# Substitutions in a minibinder directed at the FeoB G domain

The target was the G domain of the Escherichia coli Fe(2+) transporter FeoB: KLTIGLIGNPNSGKTTLFNQLTGSRQRVGNWAGVTVERKEGQFSTTDHQVTLVDLPGTYSLTTISSQTSLDEQIACHYILSGDADLLINVVDASNLERNLYLTLQLLELGIPCIVALNMLDIAEKQNIRIEIDALSARLGCPVIPLVSTRGRGIEALKLAIDRYKAN

The starting design was a 69-residue minibinder: SEDEIFDELVDVMRNSDEKYLRKFAKRFEKLRENGMSSEELIRKISNIIKFREKFEDTEDYRKIKKILQ

The target site comprised helical residues around L80, L109 and K165, together with the loop segments T62–I64, G82–D85 and G110–P112 and the terminal N167. All structures and binding effects were computed, not measured. Each candidate was compared with its parent sequence, the best design up to that point. Substitutions always refer to the binder.

## 1. F51→L

F51, in binder helix 3, had no assignable contacts because the starting design could not be placed reliably on the target. Variant F51→L had higher predicted affinity and became the parent sequence.

L51 lay against target L61, T62, C76, L80 and L109. Its branched aliphatic side chain probably suited this largely nonpolar patch.

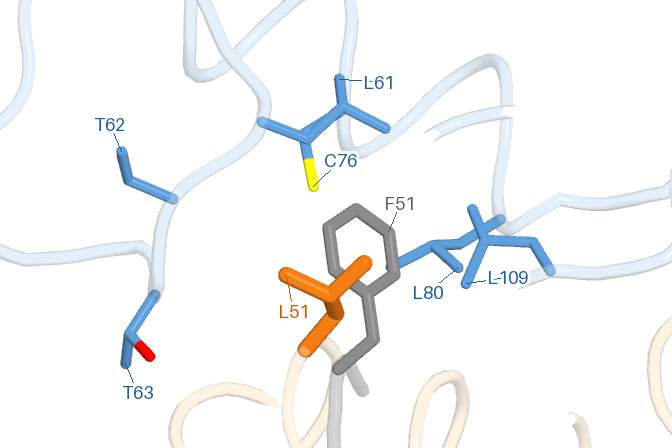
F51→L beside target L61, T62, C76, L80 and L109, with the old side chain gray, the new one orange and target residues blue. Each close-up shows one of several predicted models, with close polar atoms joined by dashes; a bond that most other predictions lack is treated as absent in the text.

## 2. I48→W

Binder I48, one turn away in helix 3, touched target L109. The binder bearing I48→W underperformed the parent sequence in predicted binding and was discarded.

No reliable binding orientation remained. The bulky indole may not have fitted beside target L109.

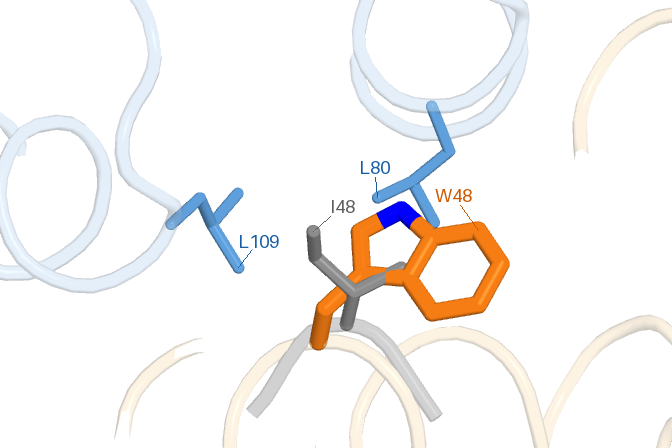
I48→W near target L80 and L109.

## 3. R43→H + K44→L + N47→M

In binder helix 3, R43 formed a salt bridge with target E108, and N47 hydrogen-bonded to that residue's side chain and backbone. Binder K44 bonded to the target L107 backbone and touched L109 and G110. Bearing all three substitutions, the binder was predicted to bind far less strongly, and none was kept.

The complex could no longer be modelled with confidence. Loss of the polar network was a likely cause, although no single substitution could be blamed.

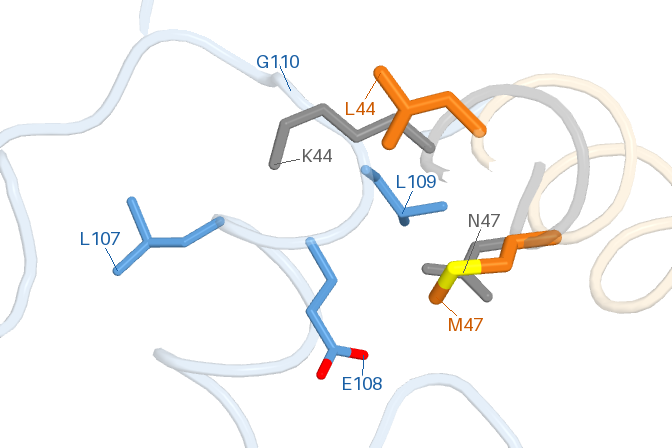
K44→L and N47→M beside target L107, E108, L109 and G110.

## 4. F24→H + R32→K + R52→M

In binder helix 2, F24 touched target L80 and I111, while R32 had no persistent partner. R52, in helix 3, touched target L80 and hydrogen-bonded to its backbone. With these substitutions, the binder was expected to bind more avidly, and all three were carried forward.

H24 both touched target L80 and bonded to its backbone, M52 also rested against it, and K32 remained unengaged. Histidine may have taken over the polar role while methionine supplied nonpolar surface, but their contributions were not separated.

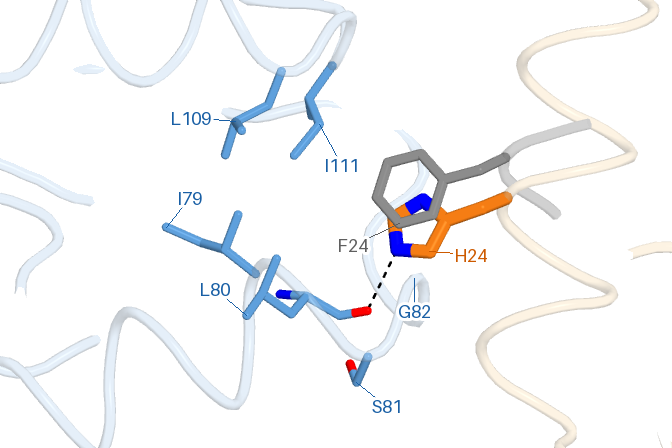
F24→H near target I79–G82, L109 and I111.

## 5. R27→W

R27, in binder helix 2, lay along target G110, I111 and P112. Predicted affinity was lower for variant R27→W than for the parent sequence, which was retained.

W27 touched target D85, I111 and P112. Binder K19 gained a salt bridge to target D83, but binder H24 and K44 lost contact with target L80 and L109, respectively. Accommodating the ring may have cost more than it contributed in this background.

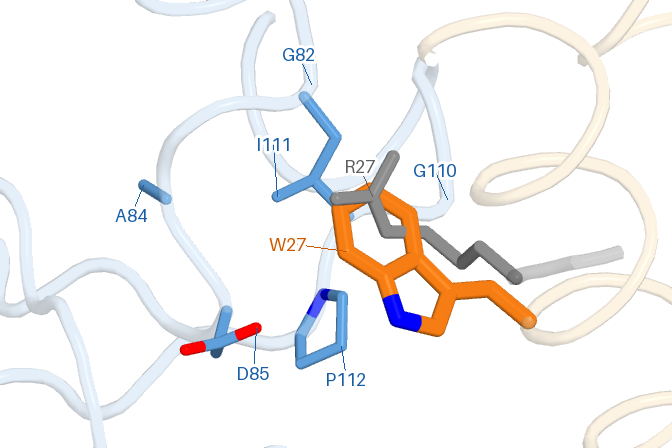
R27→W among target D85, G110, I111 and P112.

## 6. R27→W + I48→V

In the parent sequence, R27 touched target G110–P112 and I48 touched target L109. The binder bearing both substitutions outperformed the parent sequence in the prediction and replaced it.

W27 covered target I111 and P112, and V48 still met target L109. Binder K19 and K23 gained salt bridges to target D83 and D85, although K44 lost some packing. Because R27→W alone had been unfavorable, I48→V made the difference in this pairing. The smaller valine may have let the helices settle around the tryptophan, but it was not tested alone.

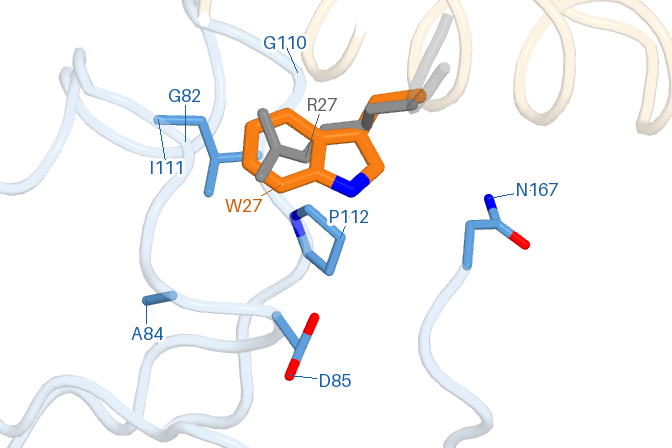
R27→W near target D85, I111, P112 and N167.

## 7. L31→Y + E33→K

In binder helix 2, L31 touched target G110, and E33 made no lasting target contact. Bearing L31→Y + E33→K, the binder was predicted to bind more strongly and became the parent sequence.

Y31 kept the contact with target G110 and added a hydrogen bond to its backbone, while K33 stayed unengaged. Binder Y20 moved from target S81 to I79 and L80, and H24 lost its bond to the target L80 backbone. Glycine leaves its backbone accessible, which plausibly suited a tyrosine hydroxyl, though the charge reversal at position 33 may also have contributed.

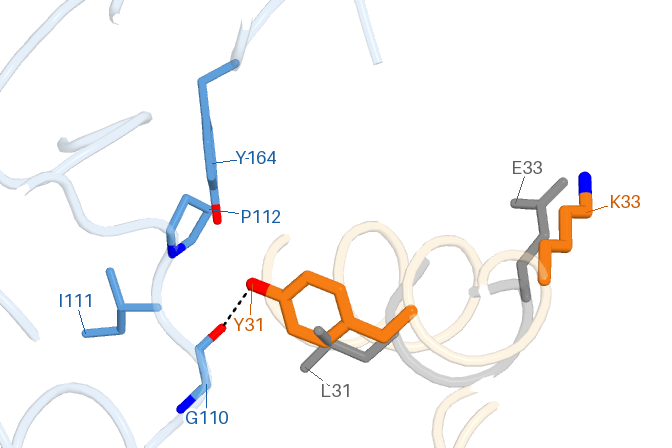
L31→Y and E33→K with target G110, I111, P112 and Y164.

## 8. W27→R + E53→S

Binder W27 touched target D85, I111 and P112, while E53, in helix 3, touched and hydrogen-bonded to target T63. With W27→R + E53→S, the binder was expected to bind less avidly, so the parent sequence stood.

The binder shifted on the target. R27 reached only target P112, S53 had no stable partner, and Y20 left target I79 and L80. Either substitution could have contributed to the decline.

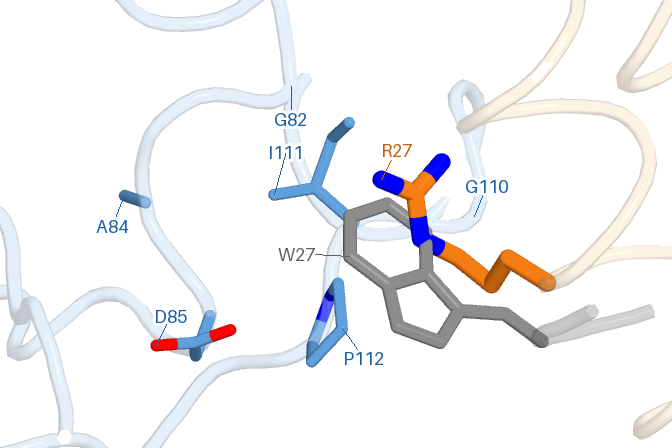
W27→R beside target D85, G110, I111 and P112.

## 9. E53→S

This candidate changed only binder E53, the hydrogen-bonding partner of target T63. Variant E53→S had lower computed affinity than the parent sequence and was dropped.

S53 only grazed target T63 and I64. Binder K50 gained a backbone hydrogen bond to target T63, but binder L51 and F55 lost contact with target C76 and L80, respectively. Serine was probably too short to hold the loop as glutamate had.

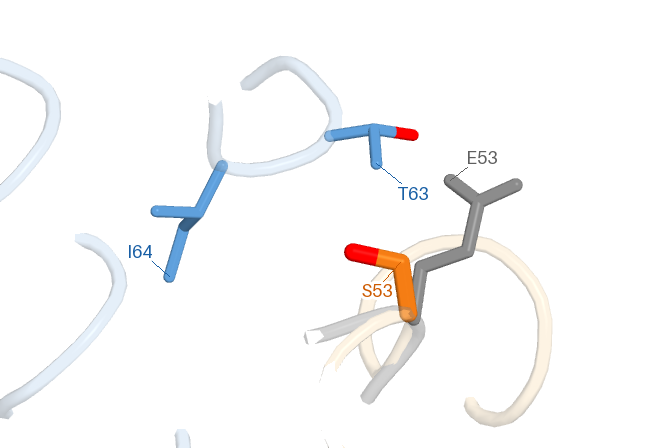
E53→S beside target T63 and I64.

## 10. E2→D + T58→V

Neither E2, in binder helix 1, nor T58, in a binder loop, consistently touched the target. The binder bearing E2→D + T58→V was predicted to underperform the parent sequence and was not kept.

Neither new residue engaged the target. Contacts changed elsewhere, including loss of the bonds from binder K23 and H24 to the backbones of target D83 and L109, but no direct contact explained the result.

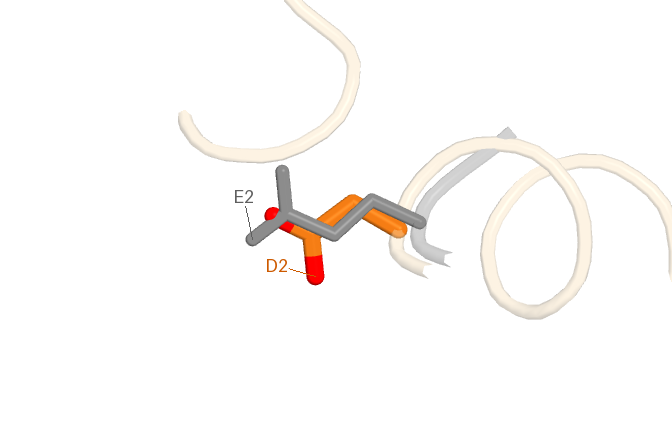
E2→D, with no target residue close enough to be drawn.

## 11. V10→I

V10, in binder helix 1, had no regular target partner. Bearing the V10→I substitution, the binder was modelled as binding less strongly, and valine was retained.

I10 also stayed out of the interface. Binder K54 and F55 gained contacts at target T63–I64, while binder Y20 and L51 lost those with target I79 and C76. The extra methylene may have altered packing within the binder, although the contacts did not establish this.

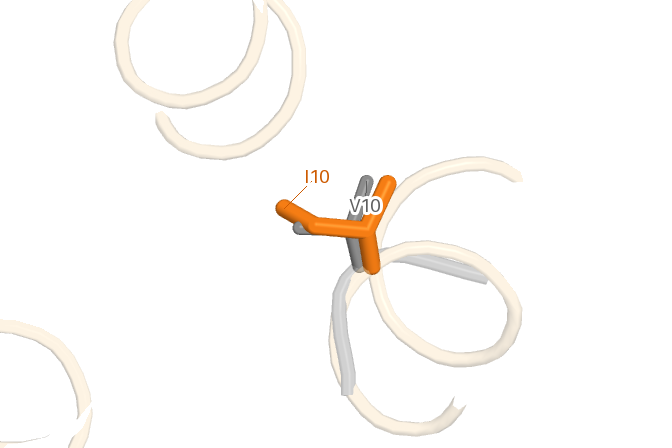
V10→I, with no target residue within drawing range.

## 12. L51→Y

Binder L51 sat against target C76, L80 and L109. With L51→Y, the binder was expected to bind about as before, and the parent sequence was unchanged.

Y51 kept target L109 but exchanged C76 and L80 for L61, T62 and T63, so gains and losses may have cancelled. An aromatic ring was thus tolerated here, and size alone could not explain the earlier advantage of leucine over phenylalanine.

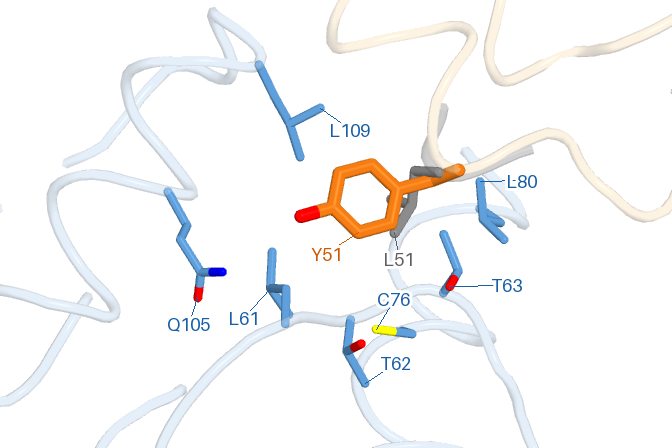
L51→Y among target L61–T63, C76, L80 and L109.

## 13. K50→S + E53→S + K54→T

Near the end of binder helix 3, K50 brushed target T63 and E53 hydrogen-bonded to it. K54, in the following loop, touched target I64. The triple variant had lower predicted affinity than the parent sequence and was discarded.

Neither serine held a target contact, and T54 scarcely reached target T63 and I64. The shorter side chains probably loosened this edge. E53→S alone had already been unfavorable, so the effects of the other two remained unresolved.

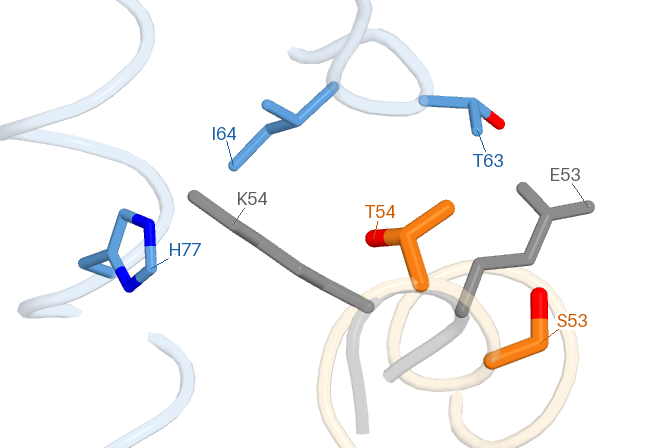
K54→T and E53→S near target T63, I64 and H77.

## 14. K30→Y + V48→L + E53→S

K30, in binder helix 2, touched target N167 and bonded to its backbone. Binder V48 met target L109, and E53 bonded to target T63. The binder bearing these substitutions fell far below the parent sequence in predicted binding and was set aside.

Y30 lay along target K165–N167 and bonded to the K165 backbone. L48 still touched target L109, while S53 lost target T63. Renewed bulk at position 48 may have compounded the cost of E53→S, but K30→Y could also have contributed despite its new contacts.

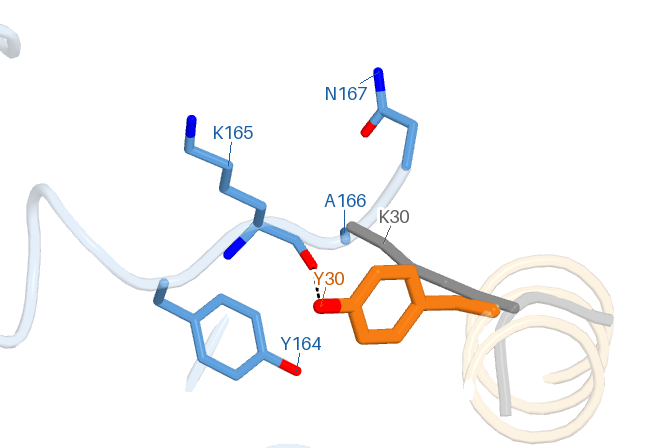
K30→Y beside target Y164, K165, A166 and N167.

## 15. E2→D + E8→A

E2 and E8, both in binder helix 1, had no sustained contact with the target. Bearing E2→D + E8→A, the binder was predicted to bind far less strongly, and neither substitution was kept.

D2 and A8 were likewise unengaged, and the contacts did not explain the decline. Aspartate generally favors helices less than glutamate does, but E2→D was never tested alone.

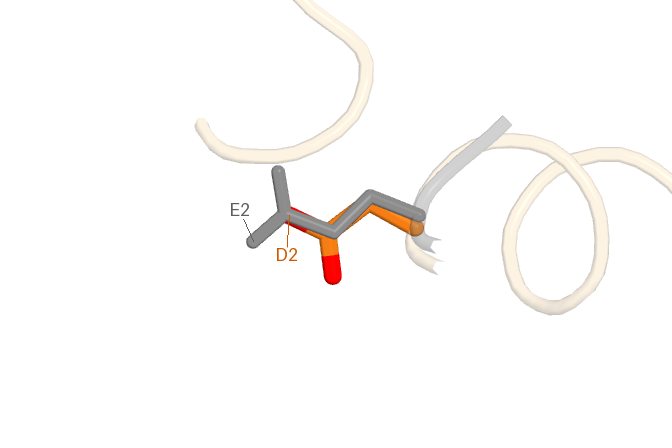
E2→D, with no target residue near enough to appear.

## Final design and preferences of the site

Candidate 7 was the best overall, carrying F24→H + R27→W + L31→Y + R32→K + E33→K + I48→V + F51→L + R52→M. Its predicted binding was far better than that of the starting design, and its interface was modelled with moderate confidence.

Its sequence was: SEDEIFDELVDVMRNSDEKYLRKHAKWFEKYKKNGMSSEELIRKISNVIKLMEKFEDTEDYRKIKKILQ

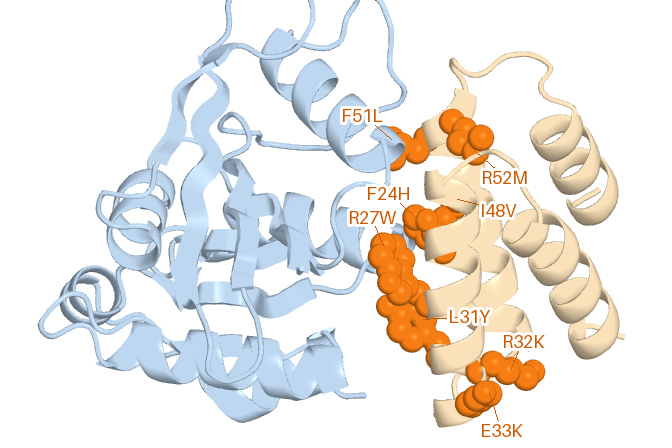
The final complex, with the target pale blue, the binder pale orange and side chains that differ from the start as orange spheres.

The predictions favored a nonpolar center over target C76, L80 and L109, formed by leucine at binder position 51 (tyrosine was comparable), a small valine at 48, and M52 and F55. On helix 2, the favored design placed Y20 against target I79 and L80, and W27 over target I111 and P112, though tryptophan was favorable only alongside V48.

Polar side chains surrounded this center. Binder K19 and K23 paired with target D83 and D85, binder H24, Y31, K44 and N47 bonded to the target L107–G110 backbone, and the long side chain of E53 reached target T63. Several of these choices were assessed only in combination or never varied.

The predictions disfavored tryptophan at binder position 48, serine at 53, and joint replacement of R43, K44 and N47. Every candidate that altered helix 1 also had weaker predicted binding, so positions outside the interface could not be assumed free to change.